Mutating an antibody Fv against a Deinococcus ACT domain-containing protein

The target, an ACT domain-containing protein from Deinococcus, or possibly one domain of it: MSVMESEARKRGSMVTLQRLDGEYAILKLSPDTTPPDWAFQGDFSSITRTPSELSIVCDARFAPLQAKAEIGWVVYQLVGQFGFDQFGILESLIRPLADAGISILSISTFDTDYILVKHTHEEQARAALSAAGHQFSETPEVPVG

The starting Fv: VH: QVQLVQSGAEVKKPGASVKVSCKASGYTLTDYYDHWVRQAPGQGLEWIGKIDPEDGETHFNQKFEDRATLTVDRSTSTVYMELSSLRSEDTAVYYCAKGYTPWLEYWGQGTTVTVSS VL: DIQMTQSPSSLSASVGDRVTITCRTSGNIYGLLAWYQQKPGKAPKLLIYNARIRADAVPSRFSGSGSGTDYTLTISSLQPEDFATYYCQHRYGGLTTFGGGTKVEIK

Predicted starting complex, target first:
Amino acid sequence: MSVMESEARKRGSMVTLQRLDGEYAILKLSPDTTPPDWAFQGDFSSITRTPSELSIVCDARFAPLQAKAEIGWVVYQLVGQFGFDQFGILESLIRPLADAGISILSISTFDTDYILVKHTHEEQARAALSAAGHQFSETPEVPVG
Amino acid sequence: QVQLVQSGAEVKKPGASVKVSCKASGYTLTDYYDHWVRQAPGQGLEWIGKIDPEDGETHFNQKFEDRATLTVDRSTSTVYMELSSLRSEDTAVYYCAKGYTPWLEYWGQGTTVTVSS
Amino acid sequence: DIQMTQSPSSLSASVGDRVTITCRTSGNIYGLLAWYQQKPGKAPKLLIYNARIRADAVPSRFSGSGSGTDYTLTISSLQPEDFATYYCQHRYGGLTTFGGGTKVEIK
Repeated sequence: MSVMESEARKRGSMVTLQRLDGEYAILKLSPDTTPPDWAFQGDFSSITRTPSELSIVCDARFAPLQAKAEIGWVVYQLVGQFGFDQFGILESLIRPLADAGISILSISTFDTDYILVKHTHEEQARAALSAAGHQFSETPEVPVG
Repeated sequence: QVQLVQSGAEVKKPGASVKVSCKASGYTLTDYYDHWVRQAPGQGLEWIGKIDPEDGETHFNQKFEDRATLTVDRSTSTVYMELSSLRSEDTAVYYCAKGYTPWLEYWGQGTTVTVSS
Repeated sequence: DIQMTQSPSSLSASVGDRVTITCRTSGNIYGLLAWYQQKPGKAPKLLIYNARIRADAVPSRFSGSGSGTDYTLTISSLQPEDFATYYCQHRYGGLTTFGGGTKVEIK
């Protein structure tokens, strides 16, 4: 398979995205902080330690009163498992969002990726990803009231 | 110690505007949204809107969207709420509120606005 | 917008009673709810945030519970200083709404 064929196929690739329930927060703690128990509650969390920070992504309802929190994030999981020899999949998701001017965070795991967008941009993000050929495994959250 | 100090009481006629200030001290103004909440005599709390002091981004309760304006003066750590086209129903105590989190941990003392002929 | 219905609007209770106040929402708010206490002539005071977590210095007799669209504030043993009006508030989706309030009167 030529490099040209591989890239063309990946640009046409579709993935299915699943919205995780609720709202997520991103917190910055001191790098020497022991990861707190509340950071591991719920269905998804990501904890990254560097020399300059302990960064925590977690369900917002478990985060205590803290300074340095970025709130209002929604999380989309790429459904399935993706090998390390596949490329262009993450780019196929984040490029349409960047082209639409939507600020994002991405978190890669062994099996898949997670894309975080602000709640206020969620409708625009879903539209941009759908226009790029991606699908969603459940109905978008609809405002009630 | 964290404090939010609001401007003094106002008496206005119908159709006028009012501008209430809220000066923060004891922590960094730009940490979280500043919220505005009012309470008419004998009534409950009514959220008006919020402003991000860092970039000036605002969000409003739809009821107030066309009459309320929120602004920030970062040099004085002061947020302003202006309500135009006042009616007698706008008579209330107006509070600013904020905290290190999105929850309303700190409240100003309230500013009484009276709208009467 | 997500609407909040708080009940009861008022209640009378004796010192030592267990008091419950409910807040229902028109849509799921995923636990992003707070409870406030307001005494006459004073600004509100944060009691409970994220549905269940007590703010600093709040007595342990105050507790919050619930999920989805149904939330409860409980005062396990009412004290004389607890007569006040109580409000719920949500912040899901970047906008916020207060419940209508519950006035607690001590007999």

The site takes in the target's helical A60, R61 and F62, the loop from A63 to K68, and the strand from A69 to G72, along with R19, D21 to E23, K28, H119 and T120. At the start, CDR-H3 rests on target L65 and I71, while the light chain reaches from there across target R61 and E23 to H119. Numbering is sequential along each chain, not by an antibody scheme. All structures and outcomes here are computed, not measured, and real binding may differ.

1. Light-chain R91A sharply decreases predicted affinity relative to the starting design. In CDR-L3, the arginine forms a salt bridge with target E23 and lies against target I71. Alanine is too short to do more than graze either, so the loss of both charge pairing and packing probably explains the drop.

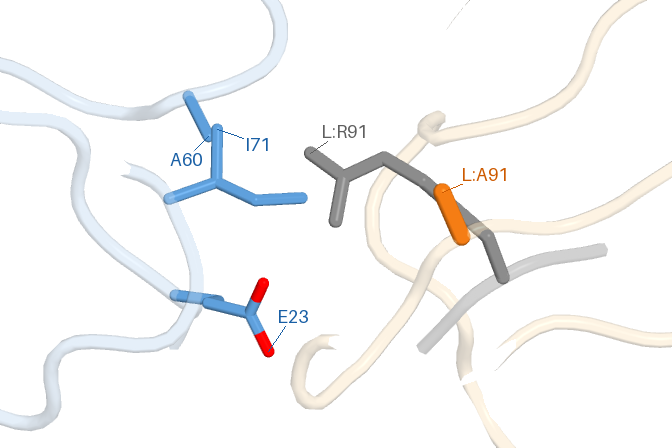
Light-chain R91A, with the old side chain in gray, the new one in orange, and target E23, A60 and I71 in blue. Only one of the repeated predictions is pictured each time, with dashes for its possible hydrogen bonds; a bond that most other predictions lack is treated as absent in the text.

2. Heavy-chain Y100I+T101I with light-chain Y49I+R91P is strongly disfavored by the calculation. In the running best, heavy-chain Y100 only brushes target Q66 and A67, heavy-chain T101 and light-chain Y49 both meet target L65, and light-chain R91 pairs with target E23. The mutant cannot be placed reliably on the target, so its contacts are unknown. Removing the salt bridge is a plausible cost, but no single mutation can be blamed.

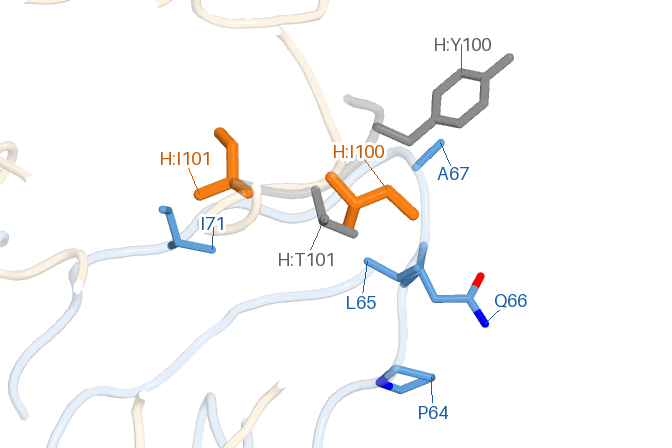
Heavy-chain Y100I+T101I, laid onto the earlier design's pose, beside target P64, L65, Q66, A67 and I71.

3. With light-chain Y30K, the Fv is far less likely to bind, by the model. The CDR-L1 tyrosine lies against target D21 and G22. Lysine makes a salt bridge with D21, but also brings its positive charge close to target R19. The pose shifts: the heavy chain picks up target K68, while heavy-chain T101 and light-chain Y49 lose contacts in the target's P64 and L65 stretch. Repulsion and lost packing seem to outweigh the new charge pairs.

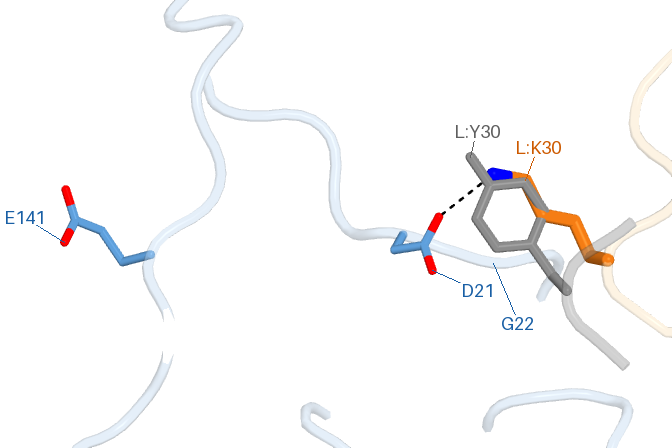
Light-chain Y30K with target D21, G22 and E141.

4. Light-chain Y49M causes a large decrease in predicted affinity. Although it belongs to the framework, this tyrosine presses against target P64 and L65 and hydrogen-bonds to the L65 backbone. The model finds no dependable placement for the mutant. Methionine is hydrophobic but has neither a flat ring nor a hydroxyl, which suggests that hydrophobicity alone is not enough here.

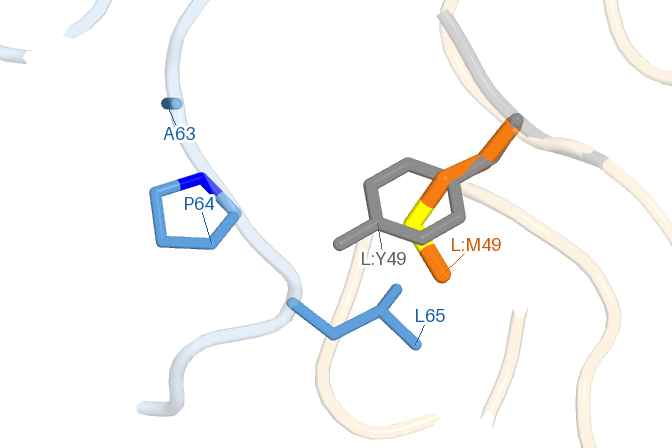
Light-chain Y49M, laid onto the earlier design's pose, with target A63, P64 and L65.

5. The calculation heavily disfavors heavy-chain Y32D+D34M+T101S+E105D. Positions 32 and 34 in CDR-H1 have no stable contact with the target beforehand, whereas T101 and E105 in CDR-H3 both touch target L65. Shortening those two side chains may loosen the fit around that leucine. However, the mutant's pose is uncertain, and the CDR-H1 mutations could also contribute.

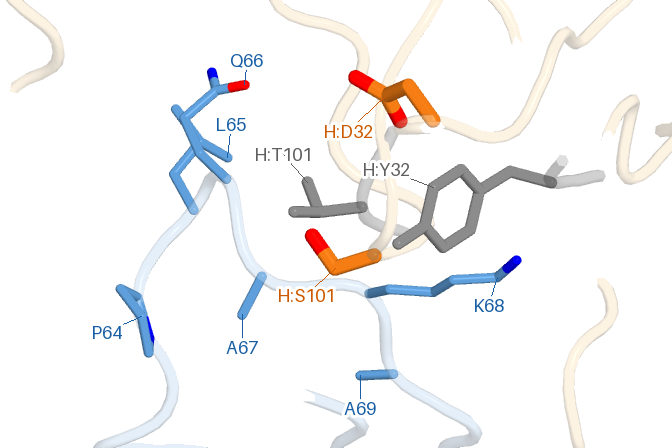
Heavy-chain Y32D+T101S beside target residues P64 through A69.

6. Heavy-chain Y32L with light-chain I53M+R91Y+Y92W is less likely to bind, by the model. Light-chain Y91 stays against target I71 but trades the salt bridge to target E23 for a hydrogen bond to target E70. Light-chain W92 lies on target H119 and T120, giving up the tyrosine's contacts with target R19 and E23. The other two positions make little or no contact. As the pose shifts, the heavy chain gains salt bridges to target K28 and K68, apparently too little to offset the losses, which include light-chain packing on target D21, R61 and P64.

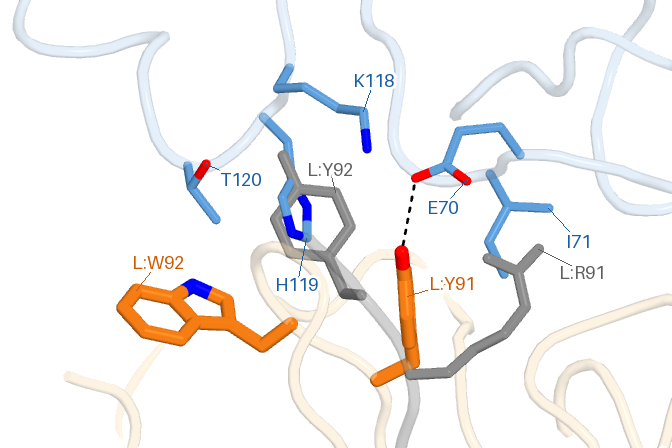
Light-chain R91Y+Y92W, with the old binder laid onto the new pose, near target E70, I71, K118, H119 and T120.

7. For light-chain L32F, predicted affinity decreases steeply. The CDR-L1 leucine sits among target E23, A60 and R61, where a loop and the helix come together. A larger, rigid ring may not fit this space, although the mutant yields no trustworthy pose in which to check.

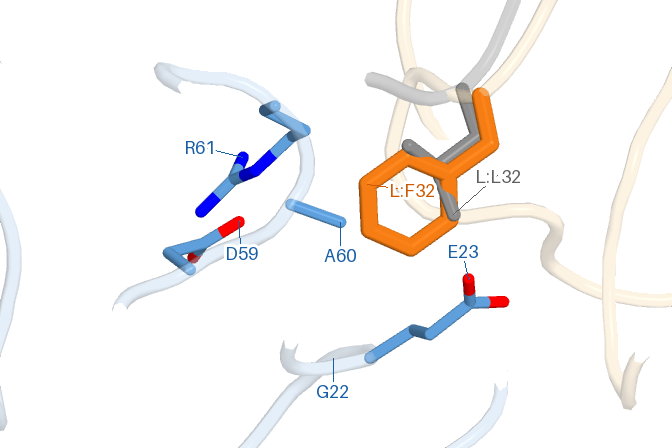
Light-chain L32F among target G22, E23, D59, A60 and R61.

8. Light-chain G31E increases predicted affinity. Glycine has no side chain and scarcely reaches target R61. Glutamate lies along that arginine and forms a salt bridge with it, so it probably helps by adding packing and a complementary charge without sacrificing an existing side chain. This mutant replaces the starting design as the running best.

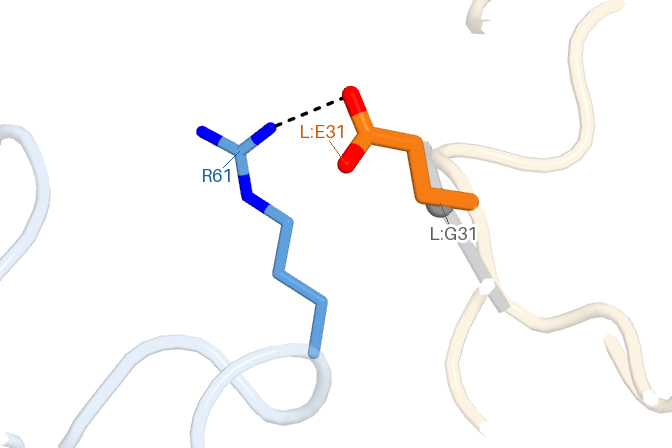
Light-chain G31E beside target R61.

9. Added to that design, light-chain R52K+I53N+R91A+Y92L is favored by the calculation. Light-chain K52 stays clear of the target, and N53, like the isoleucine before it, only skims target R61. In CDR-L3, A91 again gives up the salt bridge to target E23, while L92 keeps the packing on target E23 and H119 without the hydrogen bond to target R19. Light-chain Y30 also loses target D21, and light-chain Y49 its hydrogen bond to target L65. In return, heavy-chain Y33 settles against target K68 and hydrogen-bonds to target E70, and heavy-chain D52 forms a salt bridge with K68. These gains may explain why R91A, so costly alone, is tolerated here, though none of the mutations can be credited individually. All four are carried forward.

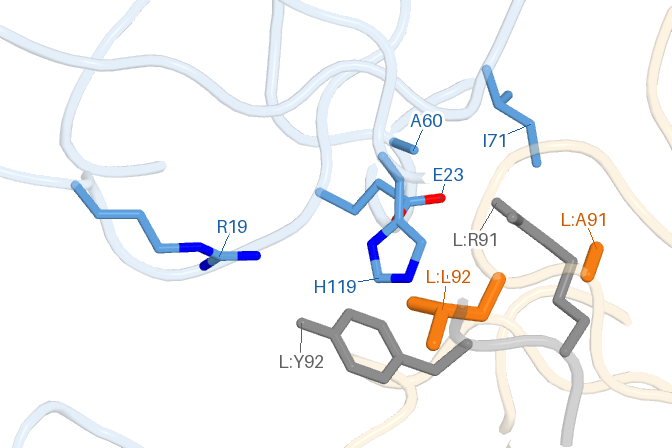
Light-chain R91A+Y92L with target R19, E23, A60, I71 and H119.

10. Light-chain L32T leaves the Fv much less likely to bind, by the model. Leucine contacts target E23 and A60 in the running best, while the smaller, more polar threonine touches target I71 instead. Light-chain Y30 gains packing on target E23, but hydrogen bonds are lost between light-chain N50 and the target R61 backbone, and between the light-chain G93 backbone and E23. The leucine may therefore help hold its neighbors in place.

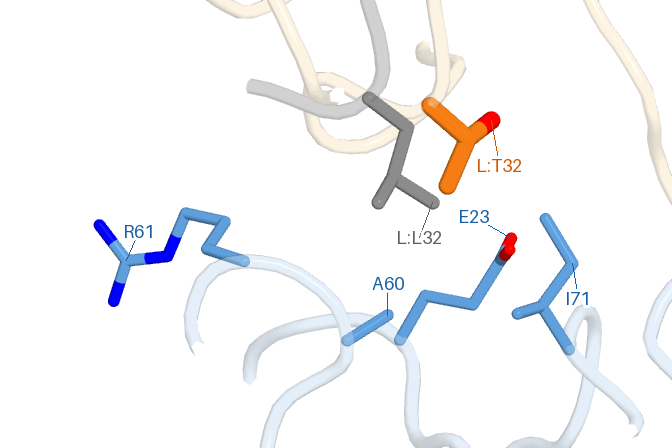
Light-chain L32T with target E23, A60, R61 and I71.

11. Heavy-chain Y100R+P102F with light-chain L32I+N50L decreases predicted affinity. Heavy-chain Y100 by now lies along target Q66, A67 and K68. Arginine keeps its backbone hydrogen bond with target A69 and adds one to the Q66 backbone, but loses the packing on K68. Heavy-chain F102 meets target I71 as proline does, and heavy-chain K50 gains a salt bridge with target E70. Light-chain I32 loses target A60, and light-chain L50 cannot make the asparagine's hydrogen bonds to the backbone of target A60, R61 and A63. Those losses are a likely cost, though not tested separately.

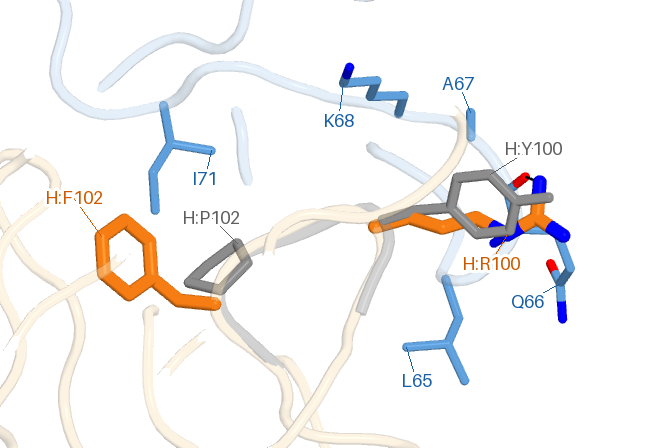
Heavy-chain Y100R+P102F near target L65, Q66, A67, K68 and I71.

12. Heavy-chain Y100L makes the Fv more likely to bind, by the model, and joins the running best. Leucine retains the tyrosine's packing on target Q66, A67 and K68 and its backbone hydrogen bond with target A69. The new contact is elsewhere, a hydrogen bond between the heavy-chain D31 backbone and target K68. Leucine's shape may let CDR-H1 settle closer while still covering the target loop.

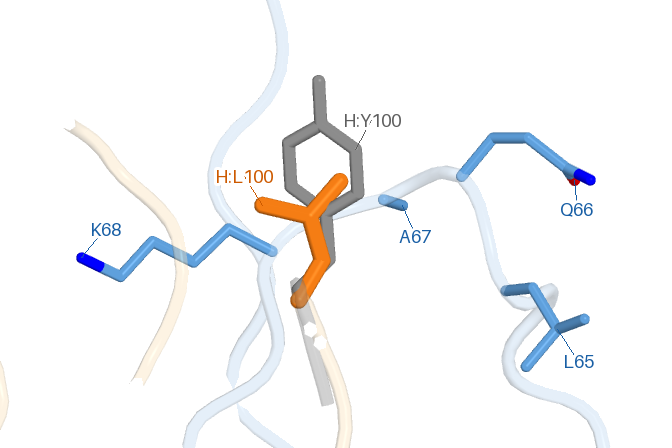
Heavy-chain Y100L beside target L65, Q66, A67 and K68.

13. Heavy-chain Y33K+E105S with light-chain Y30S+Y49M is disfavored by a wide margin in the calculation. Heavy-chain K33 forms a salt bridge with target E70, but lacks the tyrosine's packing on target K68 and A69 and its hydrogen bond to the A69 backbone. Heavy-chain D31 and D52 also let go of K68. The serines at heavy-chain 105 and light-chain 30 hardly reach target L65 and G22, respectively, although light-chain M49 still contacts L65. One new charge pair seems a poor exchange for such widespread losses.

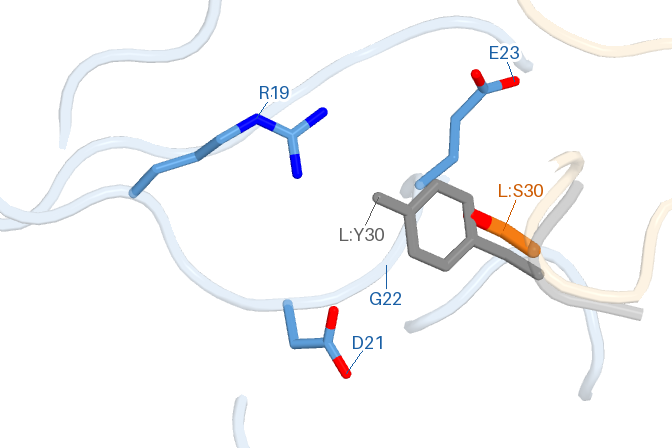
Light-chain Y30S with target R19, D21, G22 and E23.

14. With light-chain L32E, predicted affinity decreases greatly. The leucine's place among target E23, A60 and R61 passes to an acid, and the model cannot settle on a pose. Glutamate could in principle pair with R61, but partly burying a negative charge beside E23 is probably too costly.

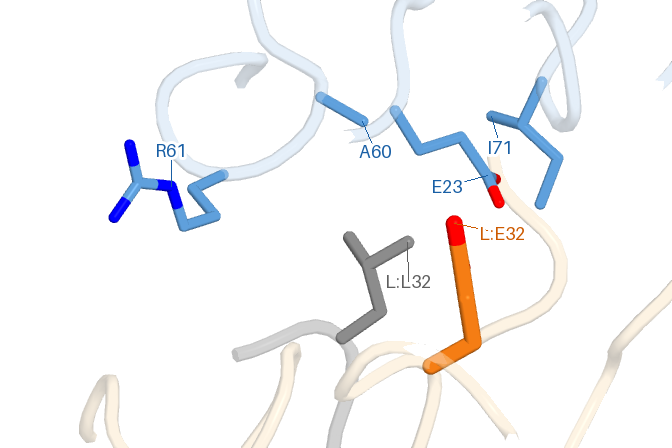
Light-chain L32E with target E23, A60, R61 and I71.

15. Light-chain L95W leaves predicted affinity essentially unchanged. At this CDR-L3 position, leucine and tryptophan both make only glancing contact with target T120, so the extra bulk appears to find little to engage. The running best keeps its leucine.

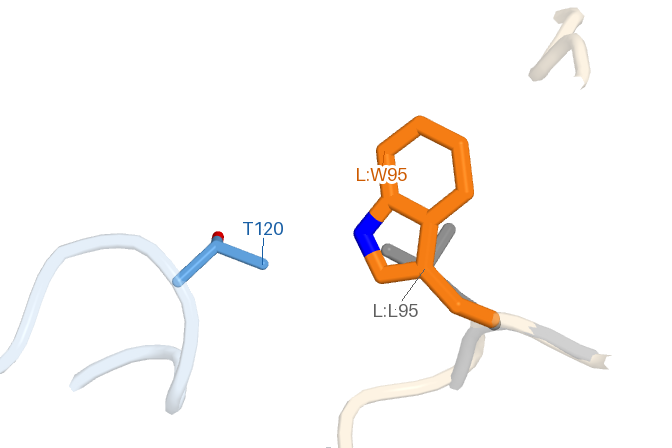
Light-chain L95W near target T120.

The best design overall carries heavy-chain Y100L and light-chain G31E+R52K+I53N+R91A+Y92L. Its predicted affinity is far higher than that of the starting Fv, and its interface is modelled with confidence.

Its sequence: VH: QVQLVQSGAEVKKPGASVKVSCKASGYTLTDYYDHWVRQAPGQGLEWIGKIDPEDGETHFNQKFEDRATLTVDRSTSTVYMELSSLRSEDTAVYYCAKGLTPWLEYWGQGTTVTVSS VL: DIQMTQSPSSLSASVGDRVTITCRTSGNIYELLAWYQQKPGKAPKLLIYNAKNRADAVPSRFSGSGSGTDYTLTISSLQPEDFATYYCQHALGGLTTFGGGTKVEIK

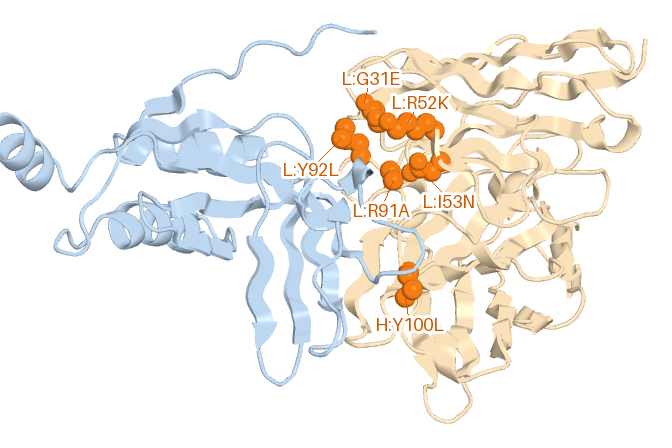
The whole final complex, with the target in pale blue, the binder in pale orange, and side chains that differ from the start as orange spheres.

Around the target's helix, the predictions favor an acid at light-chain 31 to pair with target R61, and leucine at light-chain 32, where aromatic, small polar and acidic replacements each fare badly. Tyrosines are preferred at light-chain 30 and 49, against target G22 and L65. Asparagine at light-chain 50 supplies hydrogen bonds to the target backbone, though its value is inferred only from a combined mutant.

Along the target's loop and strand, the favored design surrounds target L65 with heavy-chain T101, W103 and E105 and light-chain L46 and Y49, and sets heavy-chain P102 on target I71. Leucine is preferred to tyrosine at heavy-chain 100. Target K68 is met by the ring of heavy-chain Y33, the acids at heavy-chain 52 and 54, and the heavy-chain D31 backbone.

The predictions argue against a positive charge at light-chain 30 near target R19, a negative one at light-chain 32 near target E23, and salt bridges gained at the expense of existing packing. They also disfavor removing light-chain R91 on its own: alanine there is accepted only alongside other mutations, in a design whose heavy chain engages target K68 and E70.